# Nanobody mutations at the surface of ribosomal protein bS6

The target is bS6, a protein of the small ribosomal subunit, from a Halanaerobiaceae bacterium. Its binding site spans several β-strands, which present aromatic, aliphatic and charged side chains, and an adjoining loop. All structures and binding outcomes described here were computed, not measured.

Target sequence: MTRLYETAFVLRPDLEEEARDALLERIKGIITDNQGEIVEVDVWGNKKLAYEINKYDTGFYVIMTFKGGTALVKELERNFRILDGVLRSLVINKEG

Starting nanobody: QVQLVESGGGLVQPGGSLRLSCAASRSFRRVLYAGWYRQAPGKERESVASHDLFGTTNYADSVKGRFTISRDNAKNTVYLQMNSLKPEDTAVYYCTTQYMSEDGPSWGQGTQVTVSS

Residues are numbered sequentially along each chain, not by an antibody scheme. In the starting model, the binder's CDR1 lay against target Trp44, Tyr61 and the Leu49–Ala50 loop. In CDR2, Phe54 rested on the strands, while Asp52 and Thr56 made polar contacts with target Arg88. CDR3 hydrogen-bonded through its backbone to target Lys47. Each mutant was built from, and compared with, the best design so far.

## Asp52→Ile and Thr56→Trp

Combining Asp52→Ile and Thr56→Trp in CDR2 gave a poorer predicted binder. Asp52 had formed a hydrogen bond to target Tyr51 and a salt bridge to target Arg88, to which Thr56 also hydrogen-bonded. The mutant could not be placed reliably. Lost polar partners or added bulk might have been responsible, and the starting design was retained.

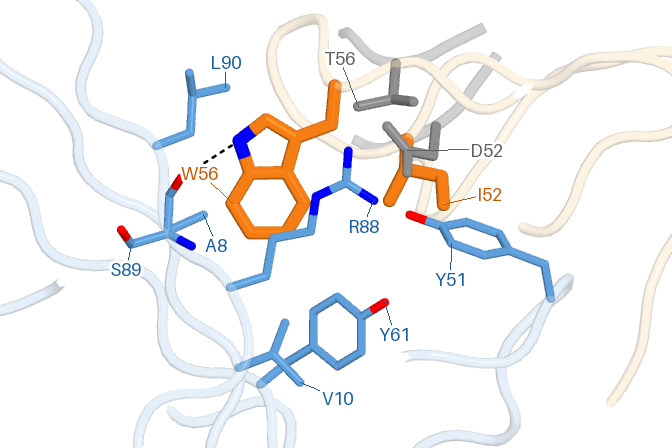
Asp52→Ile and Thr56→Trp near target Tyr51 and Arg88, with old side chains gray, new ones orange and target residues blue. The close-ups each come from a single predicted structure, whose polar contacts are dashed; the text follows the consensus of the predictions, so the two can differ.

## Arg30→His, Asn58→Arg and Met100→Leu

The predicted effect of Arg30→His (CDR1), Asn58→Arg (CDR2) and Met100→Leu (CDR3) was positive, and all were kept. Arg30 had leaned on target Trp44, whereas His30 hydrogen-bonded to Glu6 and touched Ile63. Leu100 preserved methionine's contacts with target Trp44 and Lys47 and also reached Tyr61 and Ile63, plausibly filling this hydrophobic patch better.

The pose shifted: binder Leu32 and Leu53 left target Trp44, and Ser101 met it. Unlike Asn58, which had rested on target Tyr51, Arg58 lay near the similarly charged Arg88, and binder Arg29 approached target Lys94. The gain came despite these potential repulsions and cannot be assigned to one mutation.

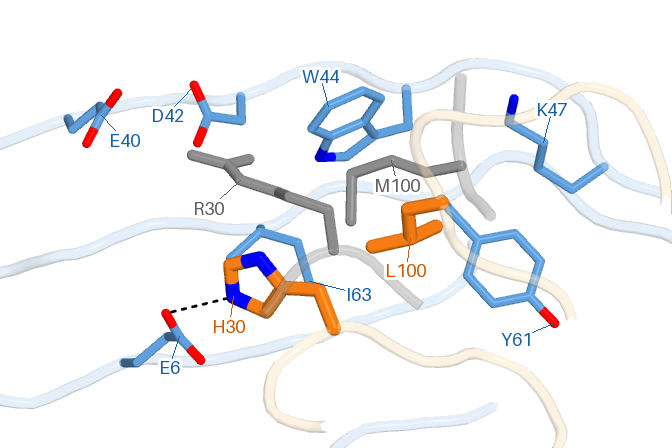
Met100→Leu and Arg30→His with target Glu6, Trp44, Tyr61 and Ile63.

## Leu32→Ala

Leu32→Ala in CDR1 produced a better predicted binder and was carried forward. Leucine had contacted target Lys47, Leu49 and Tyr61; alanine met only Tyr61, and the pose moved again. A smaller side chain may have let the surrounding loops settle more comfortably.

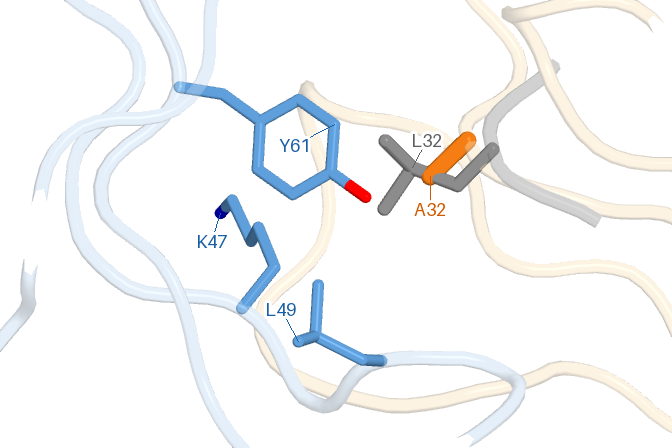
Leu32→Ala beside target Lys47, Leu49 and Tyr61.

## Asp52→Asn

Asp52→Asn had a strongly negative predicted effect and was discarded. Aspartate had engaged target Tyr51 and Arg88, but with asparagine no dependable pose emerged. The two side chains are similar in size, which suggests that the carboxylate mattered, through its charge or its ability to accept hydrogen bonds.

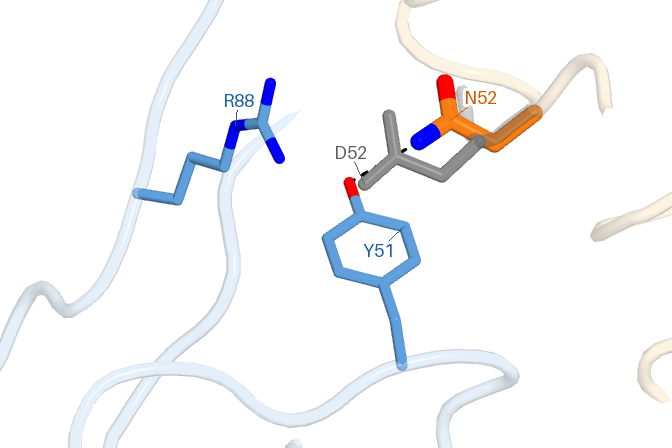
Asp52→Asn near target Tyr51 and Arg88.

## Ser50→Val and Leu53→Thr

With Ser50→Val and Leu53→Thr in CDR2, the nanobody was a poorer predicted binder, so neither was kept. Val50 pressed against target Ala50, which serine had only grazed. However, Thr53 gave up leucine's contacts with target Ala8 and Tyr61 and merely brushed Leu90. A short, polar side chain may have covered this nonpolar surface less well.

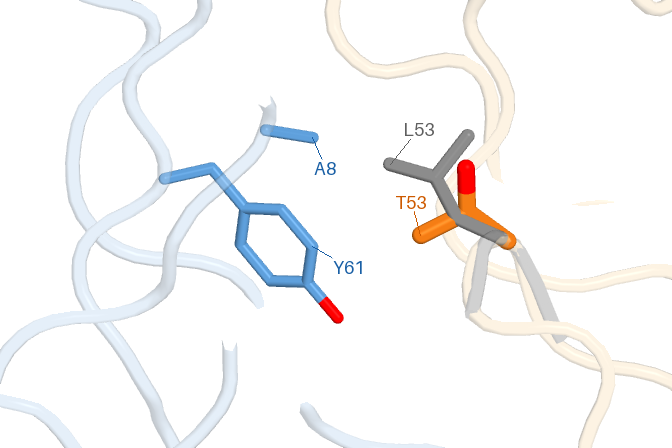
Leu53→Thr beside target Ala8 and Tyr61.

## Tyr33→His and Thr56→Ile

Tyr33→His in CDR1 and Thr56→Ile in CDR2 together had a positive predicted effect, giving a new best design so far. His33 retained tyrosine's contacts with target Leu49 and Ala50 and added a hydrogen bond to the Lys48 backbone. Ile56 stayed against target Tyr51 and exchanged threonine's hydrogen bond to Arg88 for nonpolar contact. Binder Asp52 lost its salt bridge to Arg88, so that ion pair was apparently dispensable in this setting.

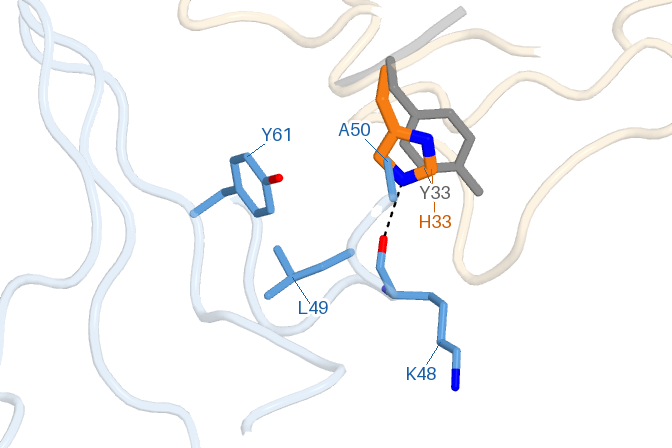
Tyr33→His alongside target Lys48, Leu49 and Ala50.

## Leu100→His

The Leu100→His mutant was a much poorer predicted binder and was set aside. Histidine held on to target Trp44 and the backbone hydrogen bond to Lys47, but lost Tyr61 and Ile63. New contacts from binder His30 and Leu53 to Trp44 did not compensate. The polar ring probably suited this hydrophobic patch less well than leucine.

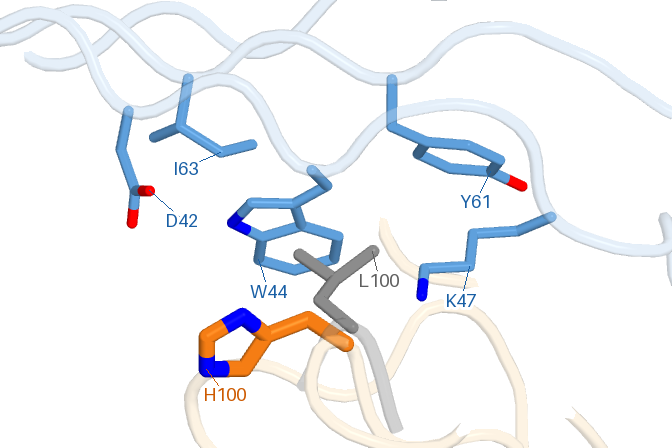
Leu100→His among target Trp44, Lys47, Tyr61 and Ile63.

## His33→Leu and Leu53→Met

For His33→Leu with Leu53→Met, the predicted effect was negative, and the pair was dropped. Leu33 could not hydrogen-bond to the target's Lys48 backbone and lost Leu49, leaving only Ala50. Met53 kept target Tyr61 but not Ala8. Binder Ala32 also parted from Tyr61, and Glu102 from Lys47, suggesting a general loosening.

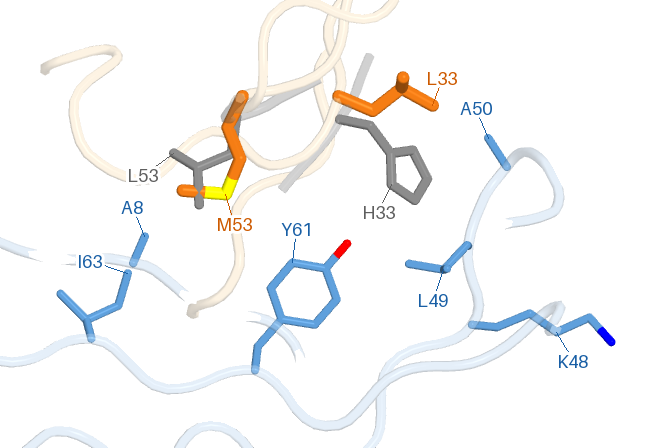
Leu53→Met and His33→Leu with target Ala8, Lys48, Ala50 and Tyr61.

## Leu100→Phe and Ser101→Ala

Introducing Leu100→Phe and Ser101→Ala into CDR3 made a far poorer predicted binder, which was not pursued. Leu100 had nestled among target Trp44, Tyr61 and Ile63, with Ser101 just reaching Trp44. The mutant's placement was too uncertain to show which substitution was responsible.

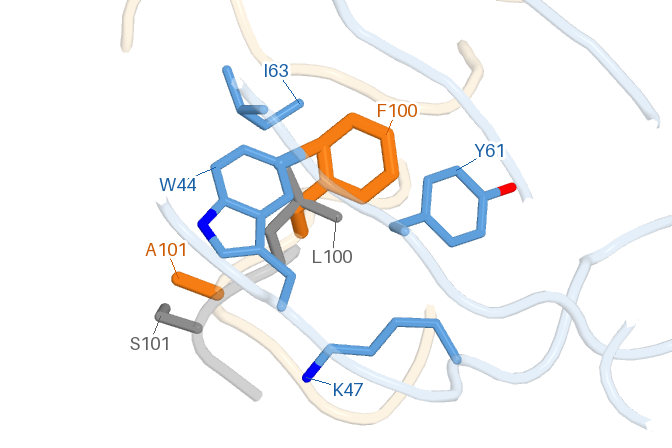
Leu100→Phe and Ser101→Ala near target Trp44, Tyr61 and Ile63.

## Arg58→Trp and Leu100→Gln

Arg58→Trp plus Leu100→Gln had a large negative predicted effect, and neither was retained. Trp58 stayed on target Tyr51 and removed the positive charge near Arg88. Gln100 gained a hydrogen bond to target Asp42 but, like histidine, lost Tyr61 and Ile63. Binder Leu53 moved from target Ala8 to Trp44. The new polar bond seemed a poor trade for hydrophobic coverage, although tryptophan may have contributed.

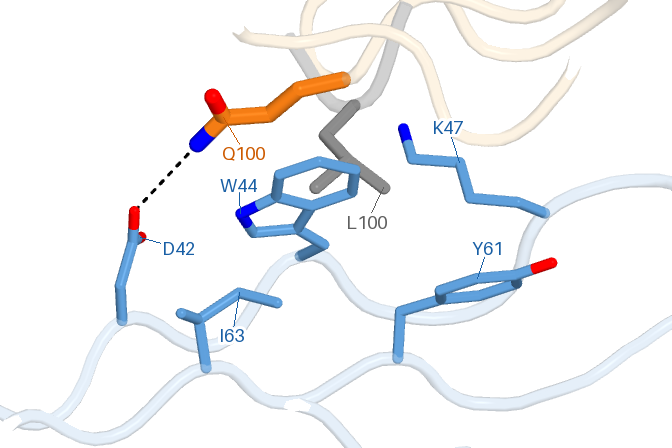
Leu100→Gln with target Asp42, Trp44, Tyr61 and Ile63.

## Ser50→Val and Phe54→Leu

The mutant carrying Ser50→Val and Phe54→Leu was a much poorer predicted binder and was rejected. Val50 again met target Ala50. Phe54 had spanned target Ala8, Phe9, Val10, Tyr61, Arg88, Ser89 and Leu90, whereas leucine reached only Ala8, Arg88 and Ser89. Losing the broad aromatic ring was the likelier cause, though it was not tested alone.

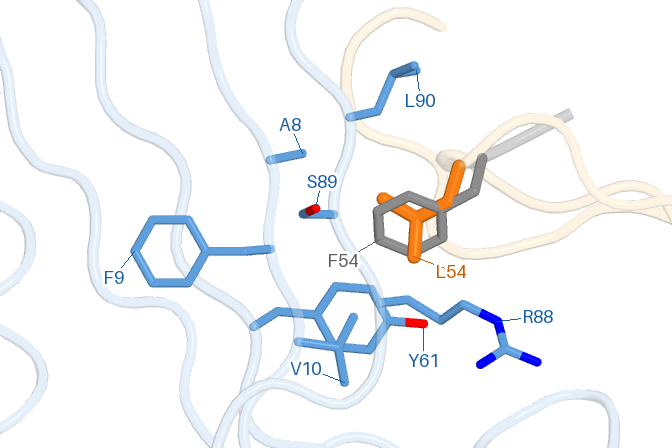
Phe54→Leu against target Ala8, Val10, Tyr61, Arg88 and Leu90.

## Ser50→Val and Leu100→Phe

When Ser50→Val was paired with Leu100→Phe, the predicted effect was strongly negative, leaving the best design so far unchanged. Val50 touched target Ala50 and Phe100 reproduced leucine's contacts, while binder Leu53 lost target Ala8. These modest differences did not readily explain so large a decline.

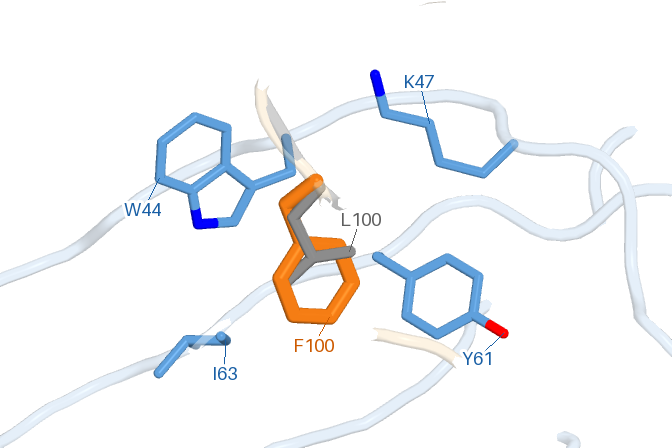
Leu100→Phe among target Trp44, Lys47, Tyr61 and Ile63.

## Asp52→Glu

Asp52→Glu yielded a far poorer predicted binder and was abandoned. Aspartate had rested against target Tyr51 and hydrogen-bonded to it; the glutamate mutant had no trustworthy pose. Since glutamate preserved the charge and asparagine the size, this position appeared to need both together.

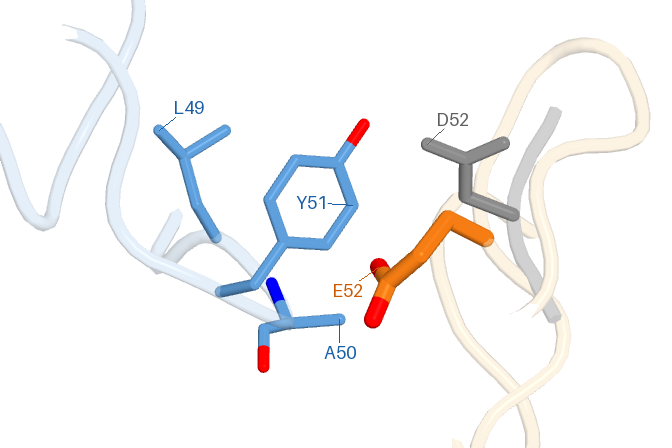
Asp52→Glu, overlaid on the earlier design's pose, near target Leu49, Ala50 and Tyr51.

## Ile56→Leu and Ser101→Tyr

The predicted effect of Ile56→Leu with Ser101→Tyr was markedly negative, and both were discarded. Ile56 had lain against target Tyr51 and Arg88, and Ser101 at the edge of Trp44. The new complex could not be modelled with confidence. Altered branching at position 56 or bulk at 101 could each have spoiled the fit.

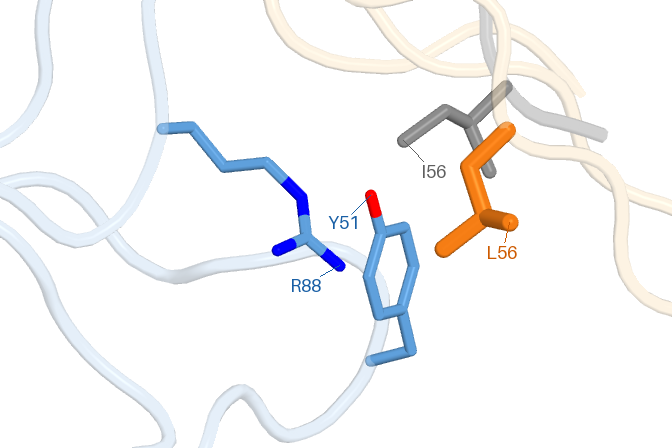
Ile56→Leu near target Tyr51 and Arg88.

## Ser50→Asp, Arg58→Phe and Met in place of Leu100

Together, Ser50→Asp, Arg58→Phe and Leu100→Met gave a much poorer predicted binder, so none was adopted. Phe58 stayed on target Tyr51, and Met100 matched leucine's contacts. Binder His33 gained a hydrogen bond to the target's Ala50 backbone, while Leu53 lost Tyr61. Asp50 put a charge against nonpolar target Ala50, a possible penalty, but the contacts identified no clear cause.

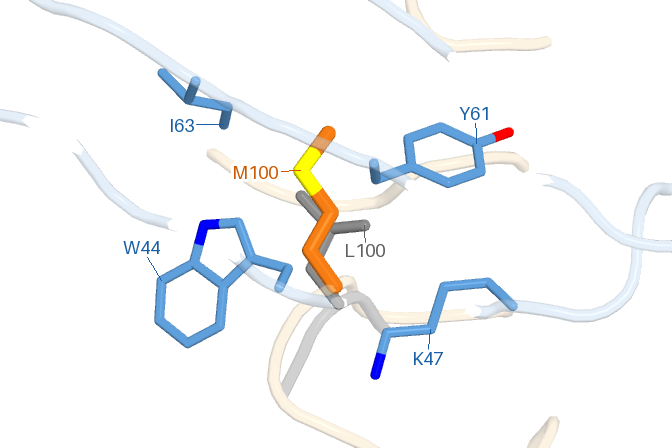
Leu100→Met beside target Trp44, Lys47, Tyr61 and Ile63.

## Asp103→Ser and Gly104→Glu

Asp103→Ser and Gly104→Glu in CDR3 made a better predicted binder and were carried forward. Ser103, like aspartate, only skimmed target Lys47, and neither residue at position 104 made a lasting target contact. The interface contacts did not explain the gain; a change in loop conformation was one possibility.

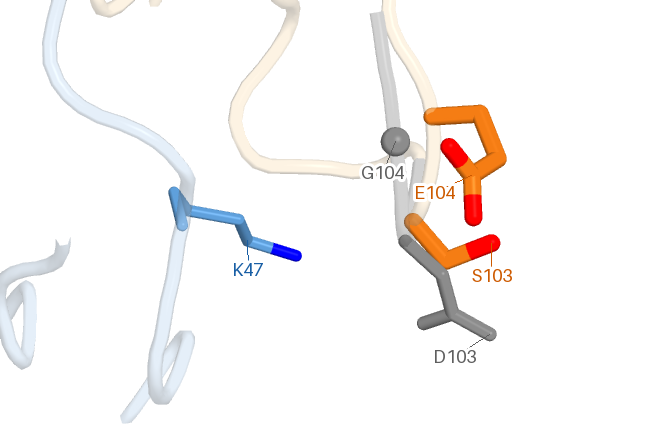
Asp103→Ser and Gly104→Glu near target Lys47.

## Ala34→Met and Arg58→Lys

Ala34→Met in CDR1 with Arg58→Lys in CDR2 had a positive predicted effect, and both were kept. Neither alanine nor methionine at position 34 consistently touched the target. Lys58 remained on target Tyr51 without arginine's close approach to Arg88. Reduced repulsion may have helped, as might an indirect effect of Met34.

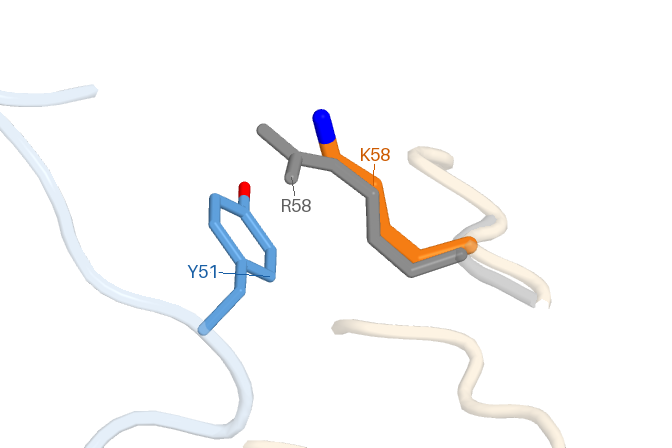
Arg58→Lys beside target Tyr51.

## The resulting nanobody

This last mutant was the best overall, a far better predicted binder than the starting design, with a confidently modelled interface.

Final sequence: QVQLVESGGGLVQPGGSLRLSCAASRSFRHVAHMGWYRQAPGKERESVASHDLFGITKYADSVKGRFTISRDNAKNTVYLQMNSLKPEDTAVYYCTTQYLSESEPSWGQGTQVTVSS

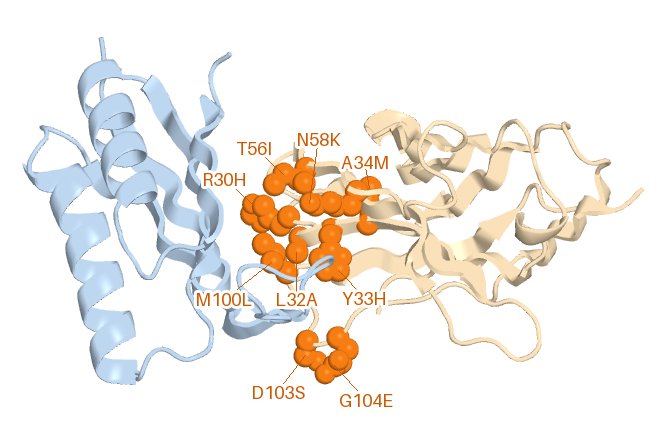
The final complex, with the target pale blue, the binder pale orange and side chains differing from the start as orange spheres.

## What the target wants from a binder

The predictions favored two hydrophobic anchors on the binder: aromatic Phe54 across the strands around target Val10 and Leu90, and Leu100 among target Trp44, Tyr61 and Ile63. Leu53 supported them at target Ala8 and Tyr61, where position 32 did better with small alanine than with leucine.

Around target Tyr51, the models favored Asp52 for its short carboxylate, accompanied by Ile56 and Lys58. Binder His30 hydrogen-bonded to target Glu6, His33 to the Lys48 backbone, and the backbone of Leu100 and Glu102 to Lys47. The histidines, Ile56 and Lys58 all arrived alongside other mutations, so their individual contributions remained uncertain.

The clearest changes to avoid were replacing binder Asp52, even conservatively, and putting a polar side chain at position 100. Predicted binding also fell in combinations that shrank Phe54, replaced Leu53, Ser50 or Ser101, or put an aromatic ring at position 58 or 100.